Student: What is the target, and where does the binder sit on it?

Tutor: It is a nucleotidyltransferase family protein from Erwiniaceae, possibly just one domain. The site combines an exposed strand with neighbouring helices and loops. All structures and outcomes here are computed predictions, plausible but not checked by experiment.

Student: The target sequence is: MNIAIIMLAAGKSERYKLQGGEHKLLVPIQGRPLIDYALQSAISTGLDTYLVTQPEETALHHLVAAEALITYPSRGLGESIAVAVNHTAQYDGWVVTLADMPFIKSATYLAVAEQLRYAECVRPRYQHHYGHPVGFARTLYSSLTALQGDRGARHLFQQTPYATLQTDDQGCIIDIDTPDSLARYLCFFP

The starting design, a 65-residue minibinder, is: MSERFRLVASGTLKDGSKFVVLYDKEEGELSVEIIGKATPESSREANEFLRENFENFREKVKEEQ

Structure prediction before any mutation:
């Protein structure tokens, strides 16, 4: 069963731009850009990892090999997923994650990928909160490639039974989306 | 369970582990969860149970709101 990791990095960095900063995913933390922490965890699984970015974000394009880069002028999370799944149509399933989630463990990616052998949709839950990464089996290909807008896979979760994967990985629910969230979770970085 | 989640079904798998089917009342979603460590066999069994009963459970939760 061949599973691809899809890392979504096509969102606008409006909060950082409003505060006069650089792209939030490139903010250095201990000498490494924020996105590199998320990429290292995903790549360390040994699963093929694809990065979805805006065409104009050329600084992000050098973080992965050319064949792992998907550039698209996406206007929302659903469109980013649809484009990525269409680009990776040869896989048996997809593990979708966000580039601003640096603390998801490699073992969590693998656990979600493994559950796709038995479930069409897999969601991790830390305590009472659903998080990322989210797994989708190939049987959902047509549904995934039809996604639009910025709500991601939300409608799909209402129409499809999914497996809940209880996890102790708090990284599944932590995104770094503002300077305040970065300050709050700074001690989580190795 | 919290007020958000309604227990729709539960059972015991062949290996003795438990599973629950939960309805998320805020999102309108149905899911299955194995209590404890999942194995290939327990995962197959629990997910097959939800898949086979999914439409029946959707009808049940609509009627009871």
């Amino acid at each position: 069963m061949n599973i691809a990791i899809i890392m979504l990095a096509a969102g606008k960095s409006e909060r950082y731009k409003l505060q006069g900063g650089e792209h939030k995913l490139l903010v250095p933390i201990q000498g490494r850009p924020l996105i590199d922490y998320a990429l290292q965890s995903a790549i360390s699984t040994g699963l093929d990892t694809y990065l979805v970015t805006q065409p104009e974000e050329t600084a992000l394009h050098h973080l992965v090999a050319a064949e792992a880069l998907i550039t698209y002028p996406s206007r929302g999370l659903g469109e980013s997923i649809a484009v990525a799944v269409n680009h990776t149509a040869q896989y048996d399933g997809w593990v979708v994650t966000l580039a601003d989630m640096p603390f998801i463990k490699s073992a969590t990616y693998l656990a979600v990928a493994e559950q796709l052998r038995y479930a069409e949709c897999v969601r991790p839950r830390y305590q009472h909160h659903y998080g990322h990464p989210v797994g989708f089996a190939r049987t959902l290909y047509s549904s995934l490639t039809a996604l639009q807008g910025d709500r991601g896979a939300r409608h799909l979760f209402q129409q499809t039974p999914y497996a809940t994967l209880q996890t102790d990985d708090q990284g599944c629910i932590i995104d770094i989306d503002t300077p305040d969230s970065l300050a709050r979770y700074l001690c989580f970085f190795p | 369970m919290s007020e958000r989640f309604r227990l729709v079904a539960s059972g015991t798998l062949k290996d003795g582990s438990k599973f629950v089917v939960l309805y998320d009342k805020e999102e309108g979603e149905l899911s299955v969860e194995i209590i404890g460590k999942a194995t290939p066999e327990s995962s197959r069994e629990a997910n097959e149970f939800l898949r086979e009963n999914f439409e029946n459970f959707r009808e049940k939760v609509k009627e009871e709101q």

How do they meet?

Tutor: The binder's third strand pairs, through the backbones of Leu30 and Val32, with the target's Tyr162 and Thr164. Nearby, the binder's Glu27, Glu29 and Glu33 form salt bridges with the target's Arg154, Arg123 and Arg125, respectively. The binder's helix lies across the target's Tyr118 and Pro161. This design is the current lead until a mutant beats it.

Student: What does E33A/N47L/R51M do?

Tutor: It is expected to hurt badly. On the binder's strand, Glu33 pairs with the target's Arg125, while helix residues Asn47 and Arg51 respectively rest on and graze the target's Tyr118. With all three made nonpolar, the model finds no reliable placement for the binder, so there are no new contacts to read and no single edit to blame.

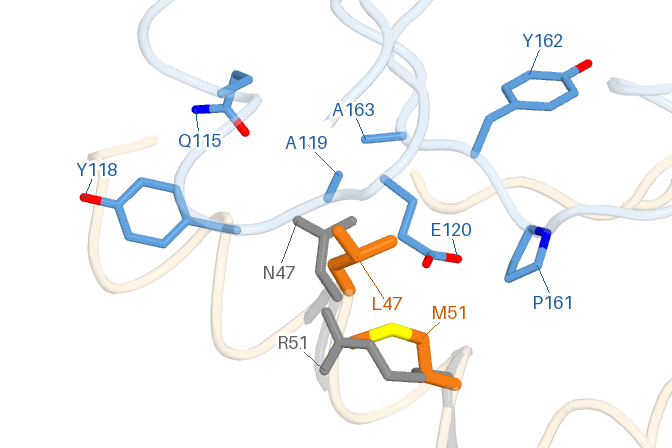
N47L and R51M, laid onto the earlier pose near the target's Tyr118 and Ala119, with old side chains gray, new ones orange and target residues blue. Only one of the repeated predictions is pictured each time, with dashes for its possible hydrogen bonds; the text goes by what most predictions agree on, which may be fewer bonds.

Student: And E29D/S43G/R44Y?

Tutor: This mutant is inferior by the score. The shorter Asp29 keeps the salt bridge to the target's Arg123 but no longer reaches Phe157 or Gln158. In the binder's helix, Gly43 gives up serine's hydrogen bond to the target's Gln115, while Tyr44 lies against Tyr118 as arginine does. Either loss could matter, as could glycine's tendency to loosen helices.

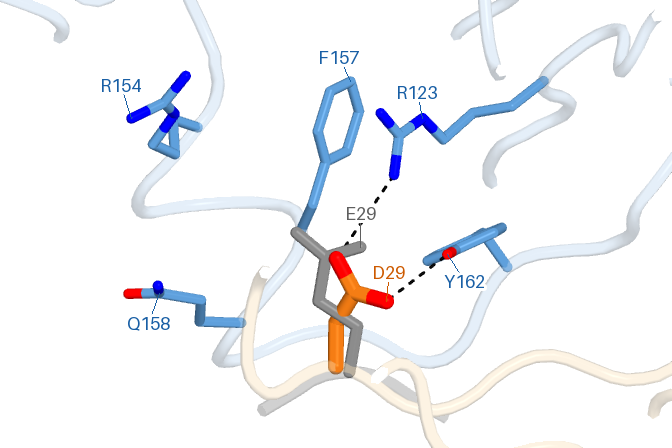
E29D beside the target's Arg123, Phe157 and Tyr162.

Student: What about E29K alone?

Tutor: It is expected to be a much weaker binder. Lysine still rests on the target's Phe157, Gln158 and Tyr162, but it loses the hydrogen bond to Tyr162 and brings a positive charge close to Arg123. The binder's Glu27 also switches from Arg154 to Arg123. Repulsion in place of a salt bridge is the likely cause.

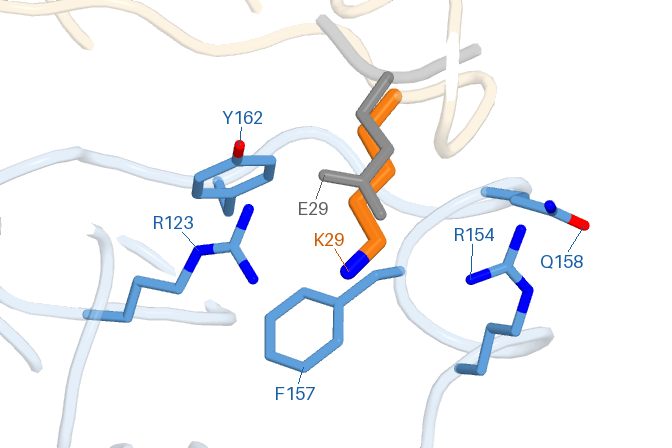
E29K with the target's Arg123, Arg154 and Tyr162.

Student: How does F54Y fare?

Tutor: The edit is expected to hurt. Phe54, in the binder's helix, covers the target's Gln159, Thr160 and Pro161. Tyrosine keeps that packing and adds hydrogen bonding to the backbone of Gln159 and Thr160, so the contacts don't explain the result. Perhaps the bonding fails to repay the cost of taking a hydroxyl out of water.

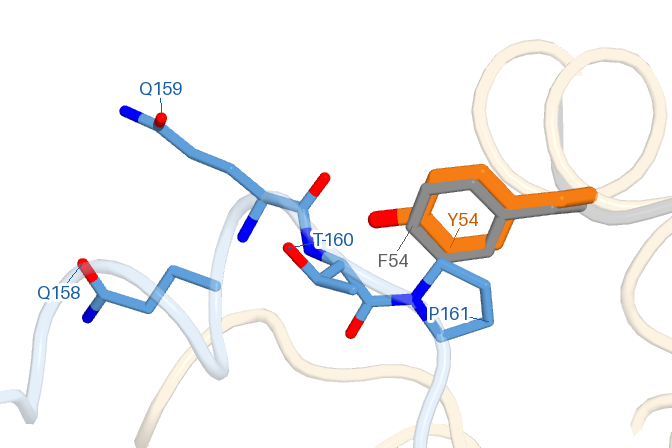
F54Y against the target's Gln159, Thr160 and Pro161.

Student: Take L50Y/R51Y/F54L, all in the helix.

Tutor: By the score, it is inferior to the current lead. Tyr50 stays on the target's Pro161, and Tyr51 reaches Ala119 and the backbone of Glu120. But Leu54 touches only Pro161, and the binder's Phe5 and Asn47 lose the target's Tyr130 and Ala119, respectively. The new contacts may not make up for those lost.

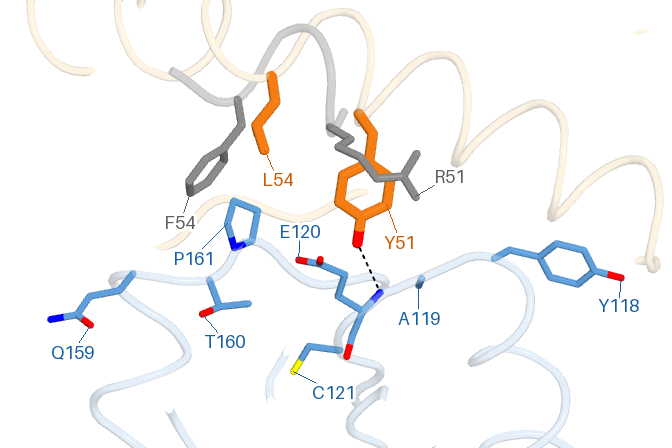
R51Y and F54L near the target's Ala119, Glu120 and Pro161.

Student: What happens with L50Q?

Tutor: It is expected to hurt a great deal. Glutamine sits on the target's Pro161 just as leucine does, so the difference is probably chemical. A proline ring offers a nonpolar surface, with nothing to satisfy the amide pressed against it.

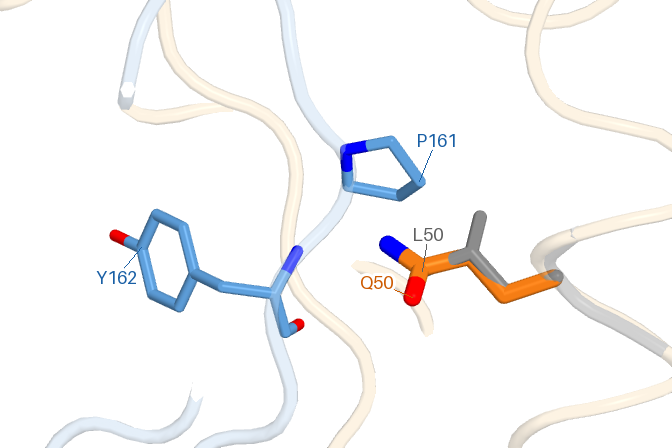
L50Q beside the target's Pro161 and Tyr162.

Student: And L22M/E27K/E33K?

Tutor: A far weaker binder is expected. The lysines remove the salt bridges to the target's Arg154 and Arg125, and Met22, on the binder's second strand, loses leucine's faint contact with Arg125. The strand pairing frays too, as the binder's Val32 lets go of Tyr162. Reversing charges against an arginine-rich surface is a plausible cause.

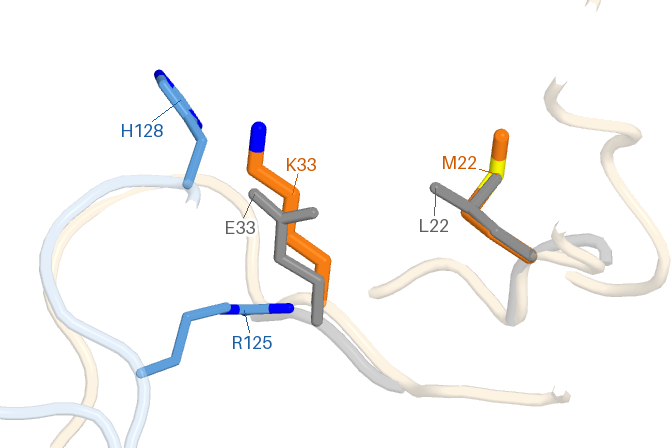
E33K and L22M near the target's Arg125 and His128, with the old binder laid onto the new pose.

Student: What does L50I do?

Tutor: It is expected to help, and this mutant becomes the current lead. Isoleucine rests on the target's Pro161, like leucine, and the binder's Ser31 loses its hydrogen bond to Thr164, so the contacts show no obvious gain. The differently branched, still nonpolar side chain may simply fit the proline better.

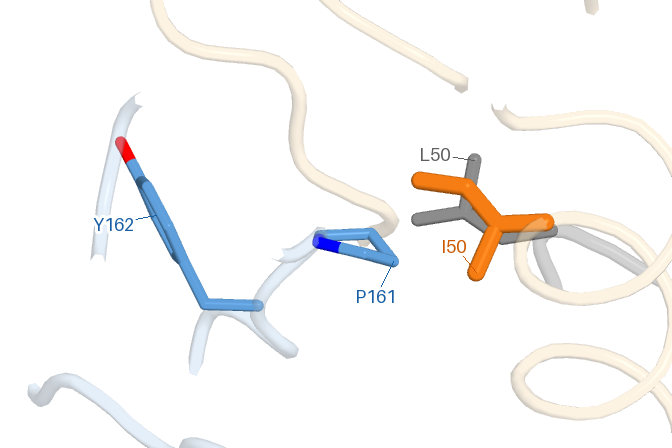
L50I next to the target's Pro161 and Tyr162.

Student: With Ile50 carried forward, how is L30V/S31Y/V32N?

Tutor: It is far inferior by the score, and the model cannot settle on a pose. These edits rewrite the stretch that pairs with the target's Tyr162 and Thr164. Backbone bonds still depend on side chains holding the strand in shape, and asparagine suits a strand less well than valine, though that is only one possible cause.

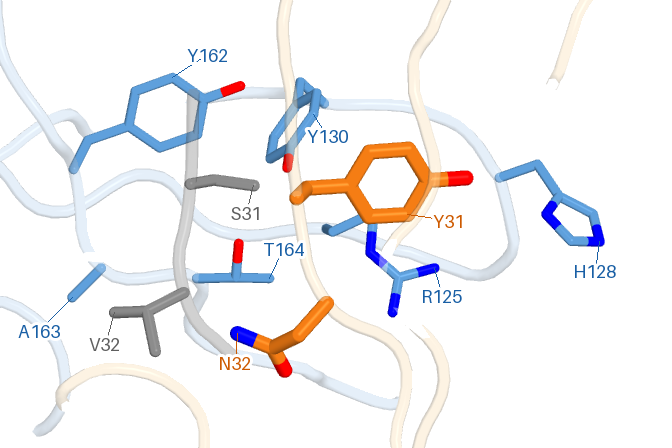
S31Y and V32N near the target's Tyr162, Ala163 and Thr164.

Student: What about E29Y/R51S/R58S?

Tutor: Together they are expected to hurt severely. Tyr29 keeps its packing and bonds to the backbone of the target's Arg154, but gives up the polar links to Arg123 and Tyr162. In the binder's helix, Ser51 loses the hydrogen bond that Arg51 makes to the target's Tyr118 backbone in the current lead, and Ser58 drops a marginal contact. Leaving Arg123 without this partner may be part of the cost.

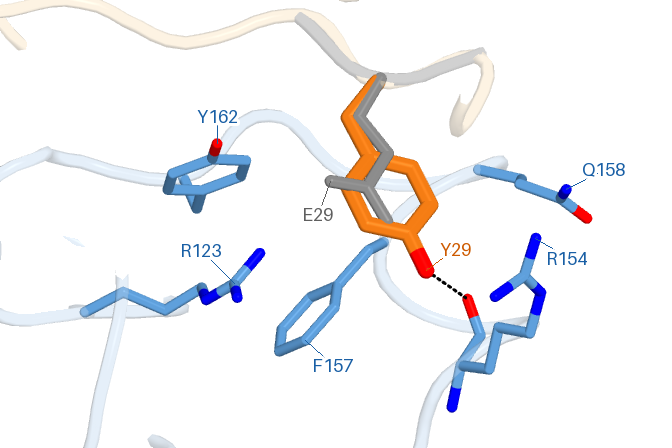
E29Y among the target's Arg123, Arg154, Phe157 and Tyr162.

Student: And F5W/E27A/E33K?

Tutor: This is expected to be a weaker binder. Trp5, on the binder's first strand, loses phenylalanine's contact with the target's Tyr130, and Ala27 cannot form a salt bridge with Arg154. Lys33 gains a hydrogen bond to the target's Gln166 but sets its charge beside Arg125. Removing acids again looks costly, although the tryptophan may contribute.

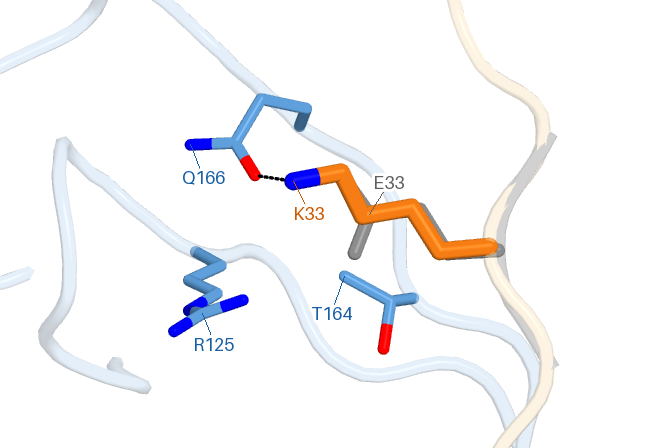
E33K with the target's Arg125, Thr164 and Gln166.

Student: How does E29R/S31P/R58S come out?

Tutor: Far inferior by the score, with no dependable pose. Arg29 would replace the acid facing the target's Arg123 with a like charge, and proline would probably distort the pairing strand where Ser31 touches the target's Tyr162. Either seems a likelier cause than losing the binder's peripheral Arg58.

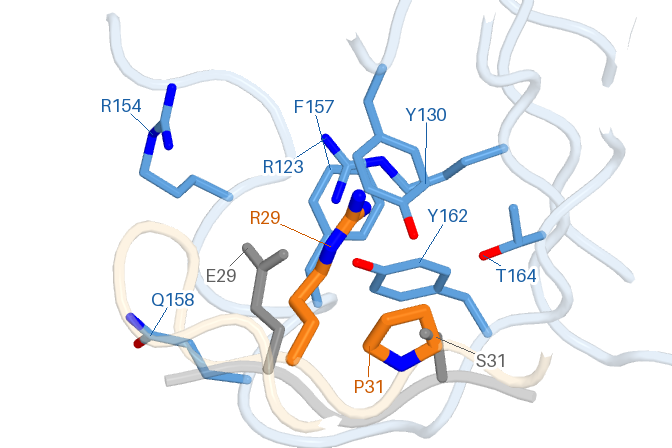
E29R and S31P, laid onto the earlier pose near the target's Arg123, Tyr162 and Thr164.

Student: What about E48A?

Tutor: It is expected to make little difference, and the current lead stays. Neither glutamate nor alanine at this helix position makes lasting contact with the target, and both suit a helix.

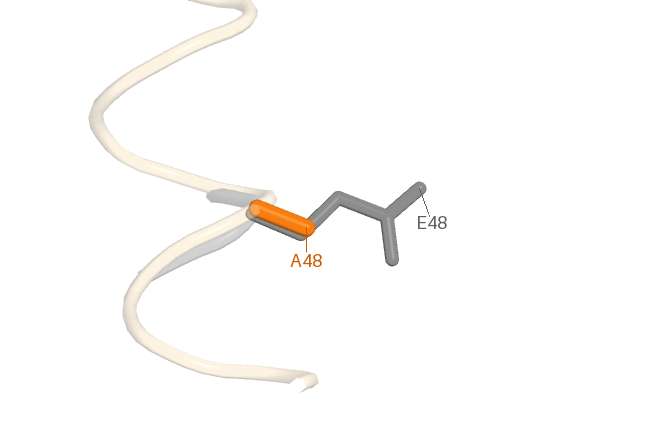
E48A, with no target residue close enough to be drawn.

Student: And V32F/R44W/F54Y?

Tutor: A much weaker binder is expected. Phe32 keeps the strand pairing and adds packing on the target's Tyr162, and Trp44 stays on Tyr118. However, Tyr54 loses the target's Thr160, and the binder's Ser43 loses its bond to Gln115. F54Y is already unfavorable alone, and the extra bulk may also shift the helix.

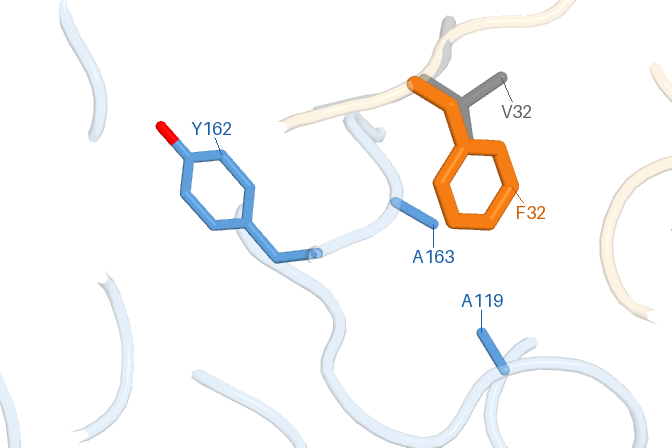
V32F near the target's Ala119, Tyr162 and Ala163.

Student: What does E27D/E29S/S31G give?

Tutor: A mutant that is superior by the score and takes over as the current lead. Asp27, in the loop before the pairing strand, forms its salt bridge with the target's Arg123 instead of Arg154. Ser29 hydrogen-bonds to both Arg123 and Tyr162 while still touching Phe157. Gly31 only brushes the target's strand, and the binder's Phe5 gains contact with His128. Smaller residues may let the surfaces settle together while Arg123 keeps an acidic partner, but no edit can be credited alone.

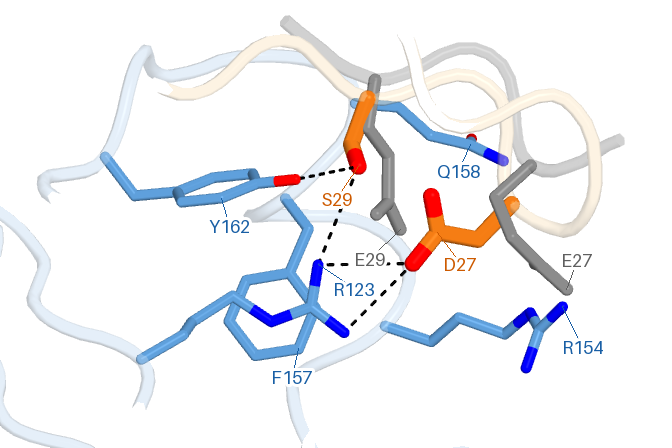
E29S and E27D near the target's Arg123, Arg154 and Tyr162.

Student: Building on that, what about M1L/S43N/R58K?

Tutor: It is about level by the score, so it is not kept. Asn43 preserves serine's hydrogen bond to the target's Gln115 and its packing on Tyr118. The binder's first residue stays clear of the target, and lysine, like arginine, hardly reaches it from position 58.

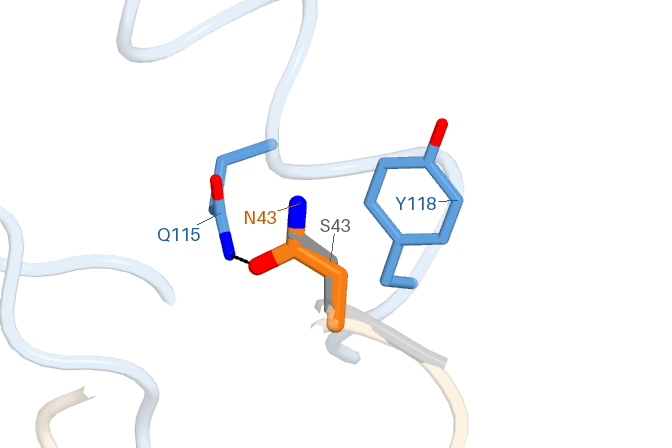
S43N beside the target's Gln115 and Tyr118.

Student: And S2E?

Tutor: It is expected neither to help nor to hurt, leaving the current lead in place. Ser2, near the binder's N-terminus, only grazes the target's His128, and glutamate makes no stable contact, so little seems to be at stake.

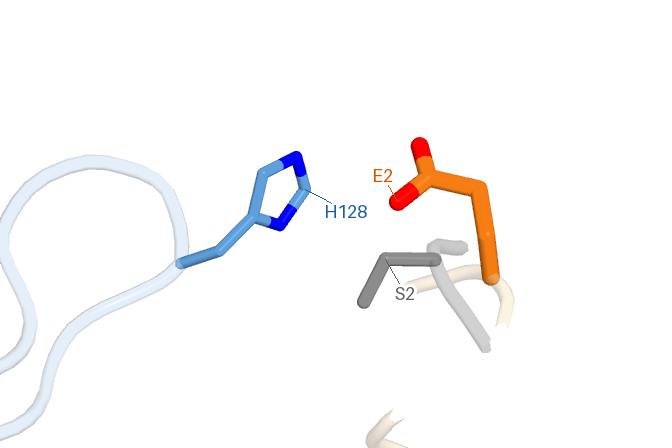
S2E near the target's His128.

Student: How does L30M/G31Y/E33Q fare?

Tutor: It is expected to hurt greatly. Met30 keeps its backbone pairing, and Tyr31 lies on the target's Tyr162 and Thr164 and bonds to Arg125. But Gln33 loses the salt bridge to Arg125, and the binder's Phe5, Ser29 and Ser43 lose links to His128, Arg123 and Gln115, respectively. The large ring may push the partners out of position, with the missing charge adding to the cost.

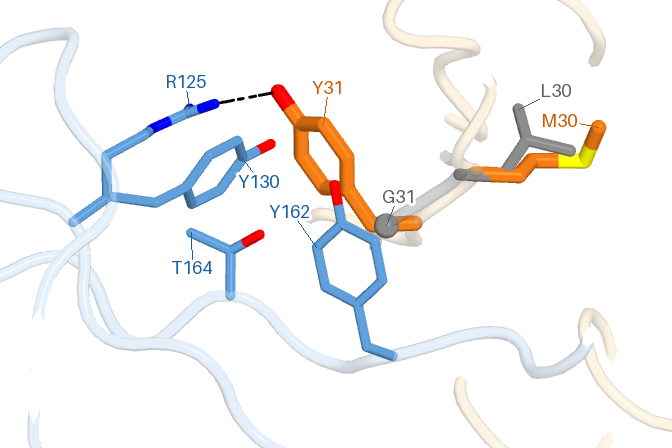
G31Y and L30M near the target's Arg125, Tyr162 and Thr164.

Student: Which design is best overall?

Tutor: The one carrying E27D/E29S/S31G/L50I. It is expected to be a much stronger binder than the start, and its interface is predicted with confidence.

Its sequence is: MSERFRLVASGTLKDGSKFVVLYDKEDGSLGVEIIGKATPESSREANEFIRENFENFREKVKEEQ

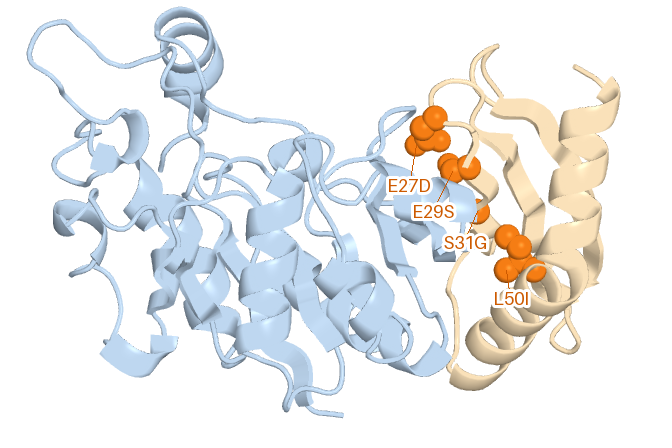
The final complex, with the target pale blue, the binder pale orange and side chains that differ from the start as orange spheres.

Student: So what does this target want from a binder?

Tutor: The predictions favor an intact strand, with the binder's Leu30 and Val32 paired to the target's Tyr162 and Thr164, and a small residue at binder position 31. They favor acids facing the target's arginines, Asp27 for Arg123 and Glu33 for Arg125, with Ser29 as a compact hydrogen-bonding partner between them. Much of that evidence comes from combined edits.

On the binder's helix, single edits support nonpolar side chains over the target's Pro161, with isoleucine at 50 and phenylalanine at 54. Serine or asparagine at 43 can bond to the target's Gln115, while the binder's Arg44 and Asn47 cover Tyr118. On the other side, the binder's Phe5 rests on His128 and Tyr130.

The predictions argue against positive charges facing the arginines, a polar amide at 50, a hydroxyl on the ring at 54 and, less certainly, proline or bulky rings in the pairing strand. Extra hydrogen bonds alone do not guarantee a better design.